Q: The binder covers a target helix, nearby strands and flanking loops. What holds it there?
The target, a Streptomyces UBX domain-containing protein: MERRVVVYPPDERGWRKVRYDGQILGTAYQASDVVEFLREAGHPDPDGVNLTDETLFELRGGGPETWADSPP
The starting nanobody, numbered sequentially: EVQLQASGGGLVQAGGSLRLSCAASGRTDSILTSAWFRQAPGKEREFVTAIRRRTGKTSYTDSVKGRFTISRDNAKNTVYLEMNSLKPEDTAVYYCATSSEILVHEEQFKEFMDYWGQGTQVTVSS

Backbone model:
């Protein structure tokens, strides 16, 4: 059973906490940070992930384009 | 719930070497990033180096690249800083710190450290 990666809503700075397997892995500044978190967590193909894949990602409060210094 | 003990500081002549240790106890399985910072008299605490727990990927501030090496022993819950070719400008109190987050951007390192050691003094004489 695959666990989904939860990306929380952006804070005031556009930063989003990322949770996997019951643990906050980090605070993403941009989409590529999520890739780095998955690499550190041992994901087998972190460069091949797509944040729009709802079987892998649960994006809360903002889509895959909503990040620090990005217009909403 | 993480306690950190830094040790290994001392007085050394320029060009010399020291090895610092940071032993962690408590909920050490929560640690995802370990780092060293330093604070010279009259200056703000600054980032020196960090290491990620699983991959061992390292980051270094420019002024120490090629001279300092961070490493870890996960079985002993200990992180090391090997300092070579020391300069008087390296004189500072060195602090180890840990985070429960994977940290990627240098500007976030100081903000997201959860626990700090007491520090160990390194003095480099000319």
């Amino acid at each position: 059973m695959e666990r989904r990666v939860v990306v929380y809503p952006p804070d005031e700075r556009g930063w989003r906490k990322v949770r996997y397997d019951g643990q906050i892995l980090g605070t993403a500044y941009q989409a590529s940070d999520v890739v780095e978190f998955l690499r550190e967590a041992g994901h087998p193909d972190p460069d091949g992930v797509n944040l729009t894949d709802e079987t892998l990602f649960e994006l809360r409060g903002g889509g895959p384009e909503t990040w620090a210094d990005s217009p909403p | 719930e993480v306690q950190l003990q830094a040790s290994g500081g001392g007085l050394v002549q320029a060009g010399g070497s020291l090895r610092l240790s940071c032993a962690a106890s408590g909920r050490t399985d929560s640690i995802l990033t370990s780092a060293w910072f330093r604070q010279a008299p009259g200056k703000e605490r600054e980032f020196v180096t960090a290491i990620r727990r699983r991959t061992g990927k390292t980051s270094y501030t420019d002024s120490v690249k090629g001279r300092f090496t961070i490493s870890r022993d996960n079985a002993k819950n200990t992180v090391y800083l090997e300092m070579n070719s020391l300069k008087p400008e390296d004189t500072a109190v060195y602090y180890c710190a840990t985070s429960s987050e994977i940290l990627v951007h240098e500007e976030q390192f100081k903000e997201f450290m959860d626990y700090w050691g007491q520090g160990t003094q390194v003095t480099v004489s000319s």

A: Every structure and outcome here is a computer prediction, not a laboratory measurement. The binder's CDR2 loop gathers around target helix residues E36 and E40. In CDR3, binder I102 hydrogen-bonds backbone to backbone with target L25 and rests against L25, F37 and E40, while its neighbours reach target R13, W15, K17, T27, Y29 and D33.

Q: Taking the start as the running best, how does R54S/S100T/F112Y affect the predicted favourability of binding?

A: It is about unchanged. Binder S54 keeps the backbone hydrogen bond to target E40 and adds another, T100 only grazes target I24, and Y112 lies against target W15 and T27 as phenylalanine does.

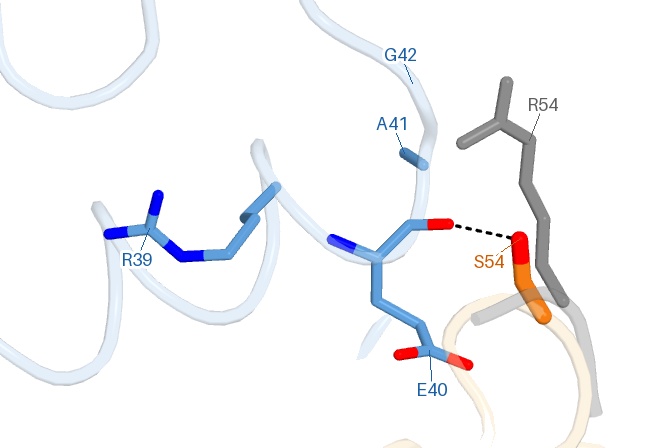
R54S near target R39 to G42, with the old side chain gray, the new one orange and target residues blue. Here and below, any dashes link polar atoms that lie close in one sampled model; the discussion ignores those that don't recur across predictions.

Q: Is R54G predicted to improve binding, or is it a liability?

A: Neither. Glycine gives up packing on target E40 but keeps the backbone hydrogen bond, suggesting that this CDR2 side chain is dispensable.

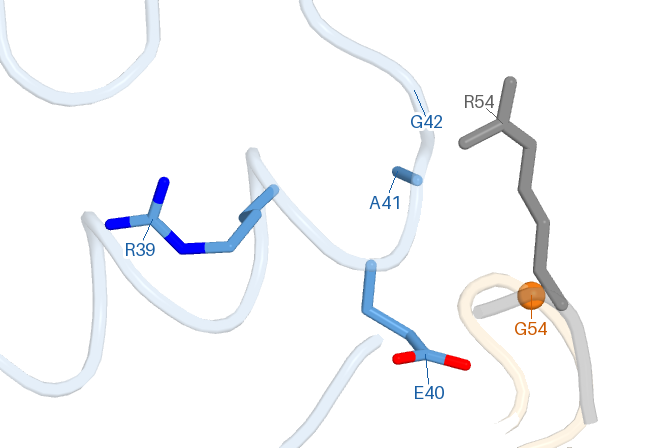
R54G beside target E40 and A41.

Q: If L32R/R52N/R54N were built, would it beat the running best?

A: Probably not; it is predicted to fall short. Binder R32, in CDR1, gains contacts with target I24 and L25, but N52 loses the salt bridge to target E36, and both asparagines hardly reach E40. A loosened CDR2 may be responsible.

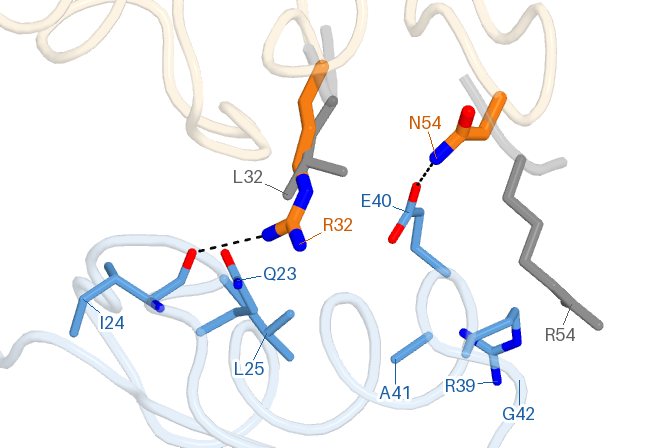
R54N and L32R near target I24, L25 and E40.

Q: What does F112G do to the computed favourability of binding?

A: It goes down. Glycine leaves target W15 and T27 uncovered, and binder E101 loses its hydrogen bonds to T27. New contacts with target Y29 apparently do not compensate.

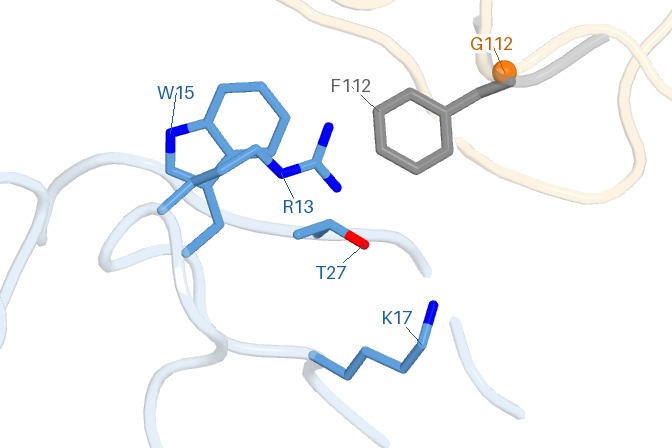
F112G near target W15 and T27.

Q: Is F112I a predicted improvement or a liability?

A: A liability. Isoleucine is hydrophobic, yet makes no lasting target contact. The shorter, branched side chain probably lacks the reach for target W15 and T27.

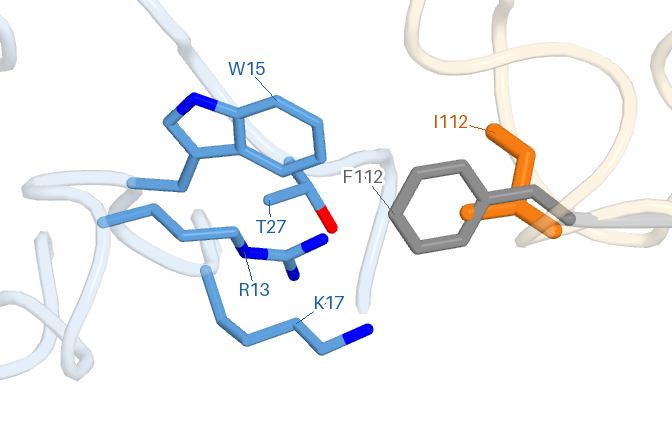
F112I facing target W15 and T27.

Q: Would T55R/S100L/E107S be expected to outbind the running best?

A: Probably not; they would be even. Binder R55 packs on target R39 and E40, but brings its positive charge near R39, and binder R52 loses its salt bridge. L100 and S107 only skim the target. Gains and losses may cancel.

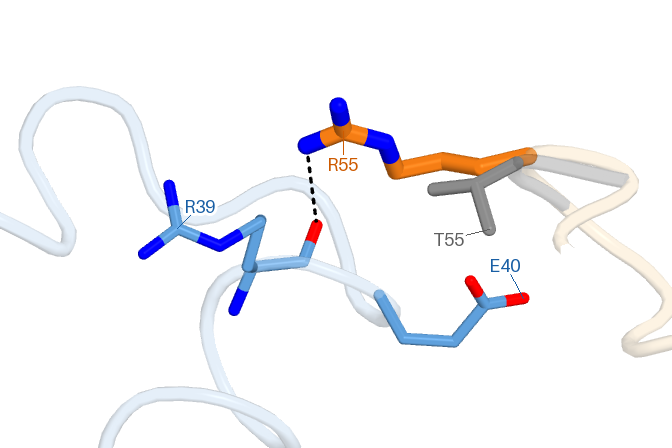
T55R beside target R39 and E40.

Q: How does predicted binding respond to E101I/H105L/F112Y?

A: It drops sharply, and no reliable pose emerges. Hydrophobic residues replace binder E101, which pairs with target K17 and T27, and H105, which hydrogen-bonds to target D33. Since F112Y is tolerated earlier, those polar losses are the likelier cause.

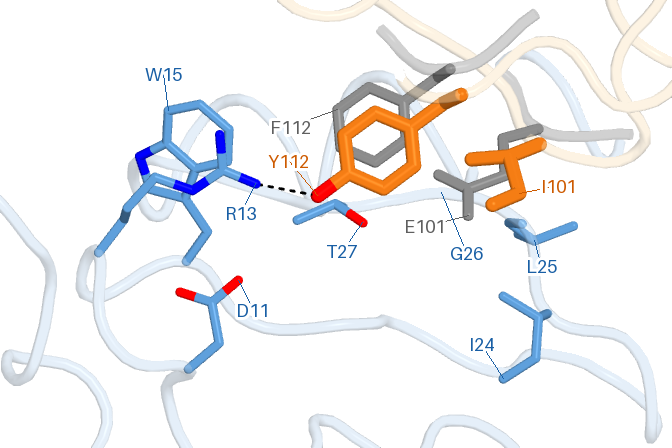
E101I and F112Y near target W15, I24 and T27.

Q: Does Q108H help or hurt predicted binding?

A: It helps, and this design becomes the running best. Binder 108, in CDR3, packs on target W15 before and after, but a flat ring may suit the tryptophan better. Elsewhere, binder H105 gains a hydrogen bond to target Y29 and R54 touches target A41, while E101 leaves target I24.

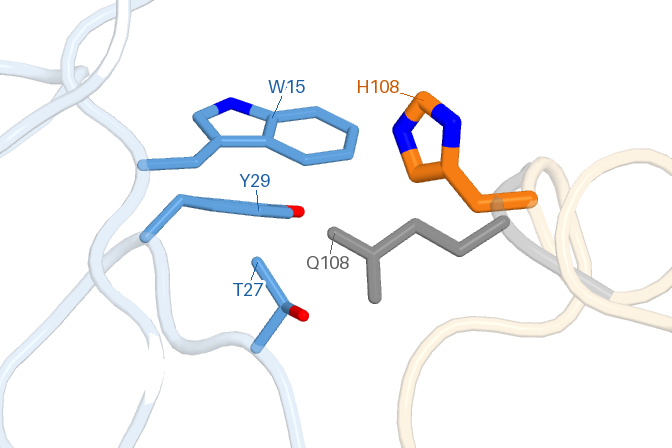
Q108H beside target W15, T27 and Y29.

Q: With H108 carried forward, would S100D/I102M/F112P beat the running best?

A: Probably not; it is predicted to fall far short. Binder M102 keeps isoleucine's contacts and adds target A41, but D100 and P112 have no steady target partner, and H105 loses its hold on target D33. Proline may distort CDR3, though no mutation is isolated.

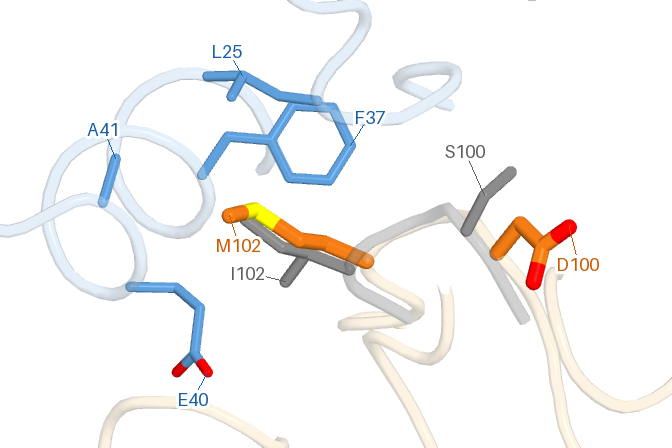
I102M and S100D near target L25, F37, E40 and A41.

Q: How is the computed favourability of binding affected by H105Y?

A: It falls. Tyrosine keeps the hydrogen bond to target D33 and reaches Q30 and P72, but the one to Y29 goes, and binder V104 slips off target F37. The larger ring may displace the loop from the helix.

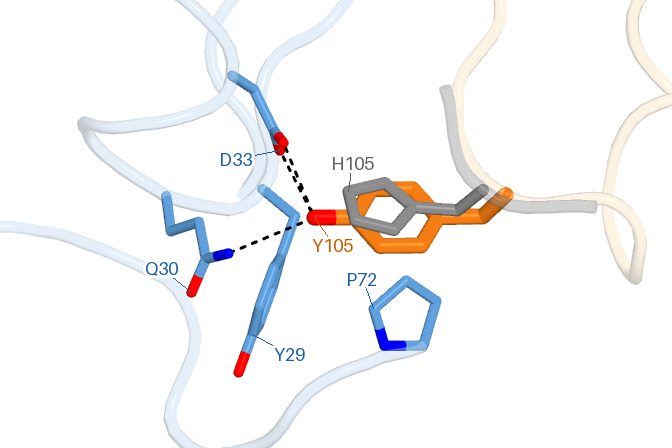
H105Y among target Y29, Q30, D33 and P72.

Q: Is S100W/H105Y/E111Y a predicted gain or a liability?

A: A serious liability, with no trustworthy pose. Beyond the unfavourable H105Y, it removes binder E111's salt bridge partner for target R13 by putting tyrosine in place of the glutamate, and sets a bulky tryptophan near target I24. Crowding is plausible but unconfirmed.

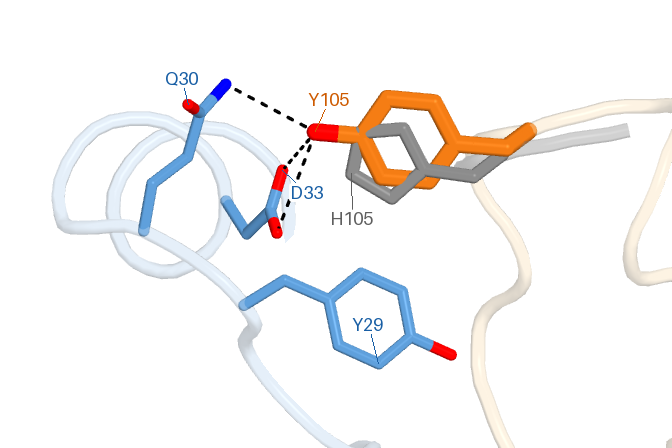
H105Y with target Y29, Q30 and D33.

Q: If R54N were built alone, would it outbind the running best?

A: Probably not; they are predicted to be level. Asparagine loses target A41 but keeps the backbone hydrogen bond to E40 and adds another. So this mutation alone seems not to explain the L32R/R52N/R54N result.

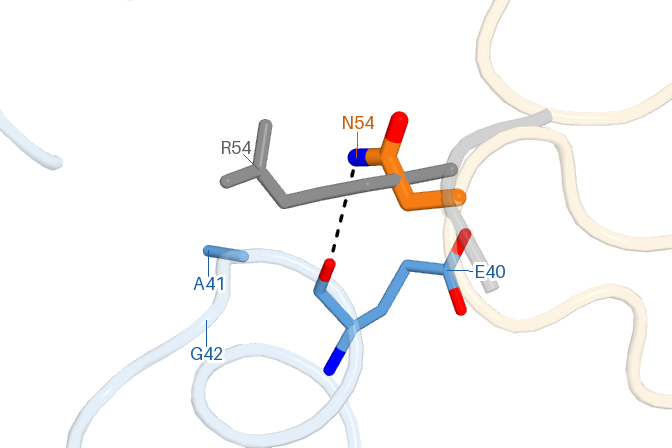
R54N beside target E40, A41 and G42.

Q: What happens to the predicted favourability of binding with K57H?

A: Essentially nothing. This CDR2 position loses its salt bridge to target E36 and makes no replacement contact. Exposed charge pairs often contribute little, because water solvates both partners well.

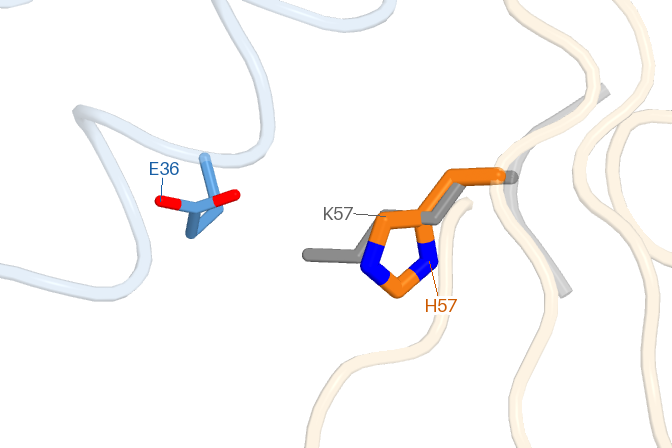
K57H near target E36.

Q: Does V104H improve modelled binding, or is it a liability?

A: It is a large liability. Histidine packs on target E36 and F37 as valine does, but CDR2 loses its salt bridge to E36 and backbone hydrogen bonds from binder R54 and T55 to E40. A rigid, polar ring here may lever CDR2 off the helix.

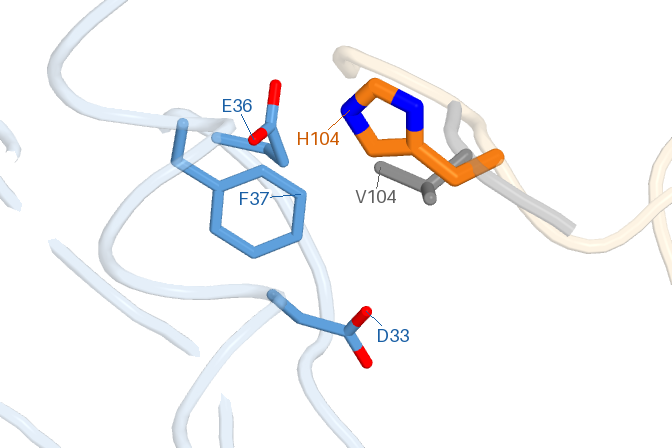
V104H against target D33, E36 and F37.

Q: Would R52G/V104G/F112I be expected to beat the running best?

A: Probably not; it would fall far behind, with no dependable pose. The glycines remove side chains that contact target E36, F37 and E40, on top of the already unfavourable F112I. Too little packing probably remains.

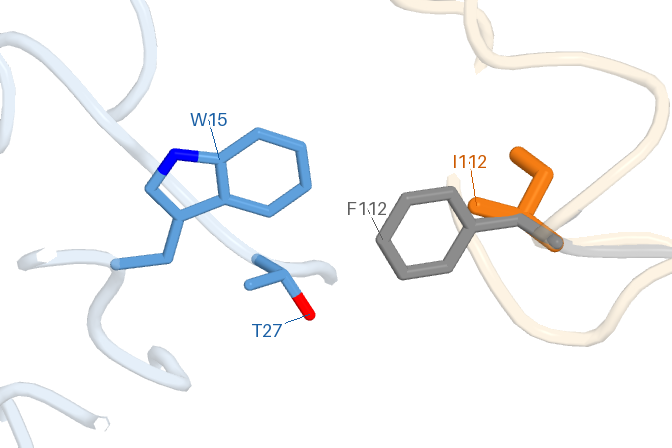
F112I near target W15 and T27, with the variant laid onto the earlier design's pose.

Q: How does E101N affect the computed favourability of binding?

A: It goes down. Asparagine still touches target G26 but loses the salt bridge to K17 and the hydrogen bonds to T27. This strand site seems to prefer glutamate's length and negative charge.

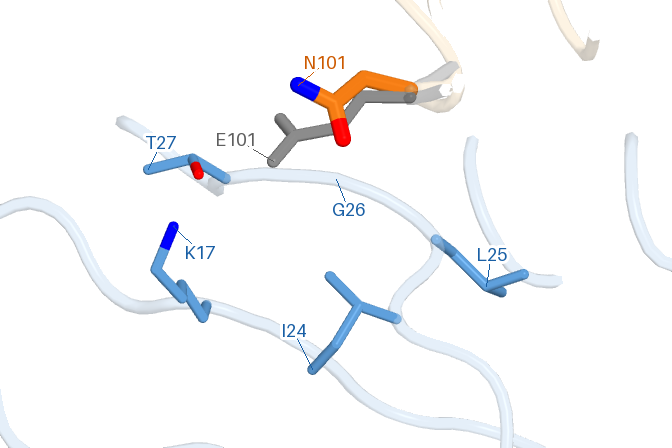
E101N near target K17, G26 and T27.

Q: Is R52L/V104L/F112R predicted to improve binding, or is it a liability?

A: It improves binding and becomes the running best. Binder L52 gives up the salt bridge to target E36 but stays against E40. L104 extends valine's packing on target E36 and F37 to D33. R112 leaves target W15 and hydrogen-bonds to T27, despite a like charge near K17, while binder E101 loses its T27 bonds. Binder H108 gains packing on target Y29 as H105 loses its hydrogen bond there. Fuller helix packing may explain the gain, but no single mutation can be credited.

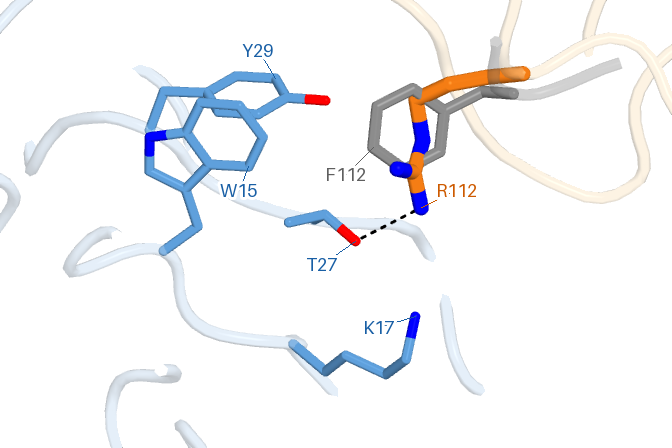
F112R among target W15, K17, T27 and Y29.

Q: Which design is best overall?

A: That one, carrying R52L/V104L/Q108H/F112R. It has a confident modelled interface and is predicted to bind far better than the start.
Its sequence: EVQLQASGGGLVQAGGSLRLSCAASGRTDSILTSAWFRQAPGKEREFVTAILRRTGKTSYTDSVKGRFTISRDNAKNTVYLEMNSLKPEDTAVYYCATSSEILLHEEHFKERMDYWGQGTQVTVSS

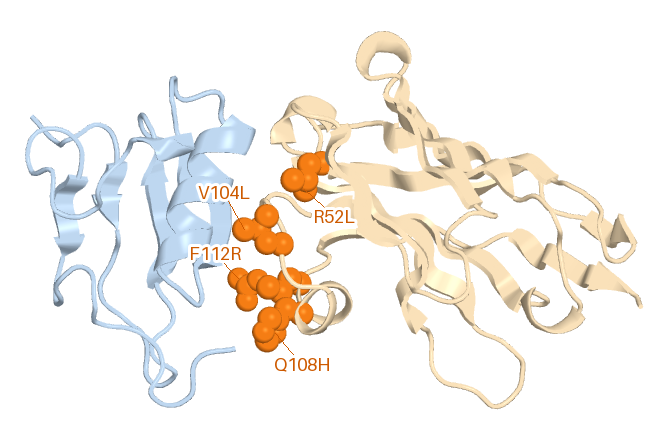
The final complex, with the target pale blue, the binder pale orange and side chains that differ from the start as orange spheres.

Q: What does this target want from a binder?

A: The predictions favour aliphatic side chains against the helix, with binder I102 and L104 covering target F37, and CDR2 backbone hydrogen bonds to target E40. Around these, they favour glutamate at binder 101 for target K17, histidine at 105 for target D33, and histidine at 108 for target W15. Binder 112 seems to need enough reach for target T27, from an aromatic ring or, in the final combination, arginine. Binder 54 and 57 are tolerant, and the salt bridges to target E36 appear expendable.

The predictions argue against histidine at binder 104, tyrosine at 105, asparagine at 101, and glycine or isoleucine at 112.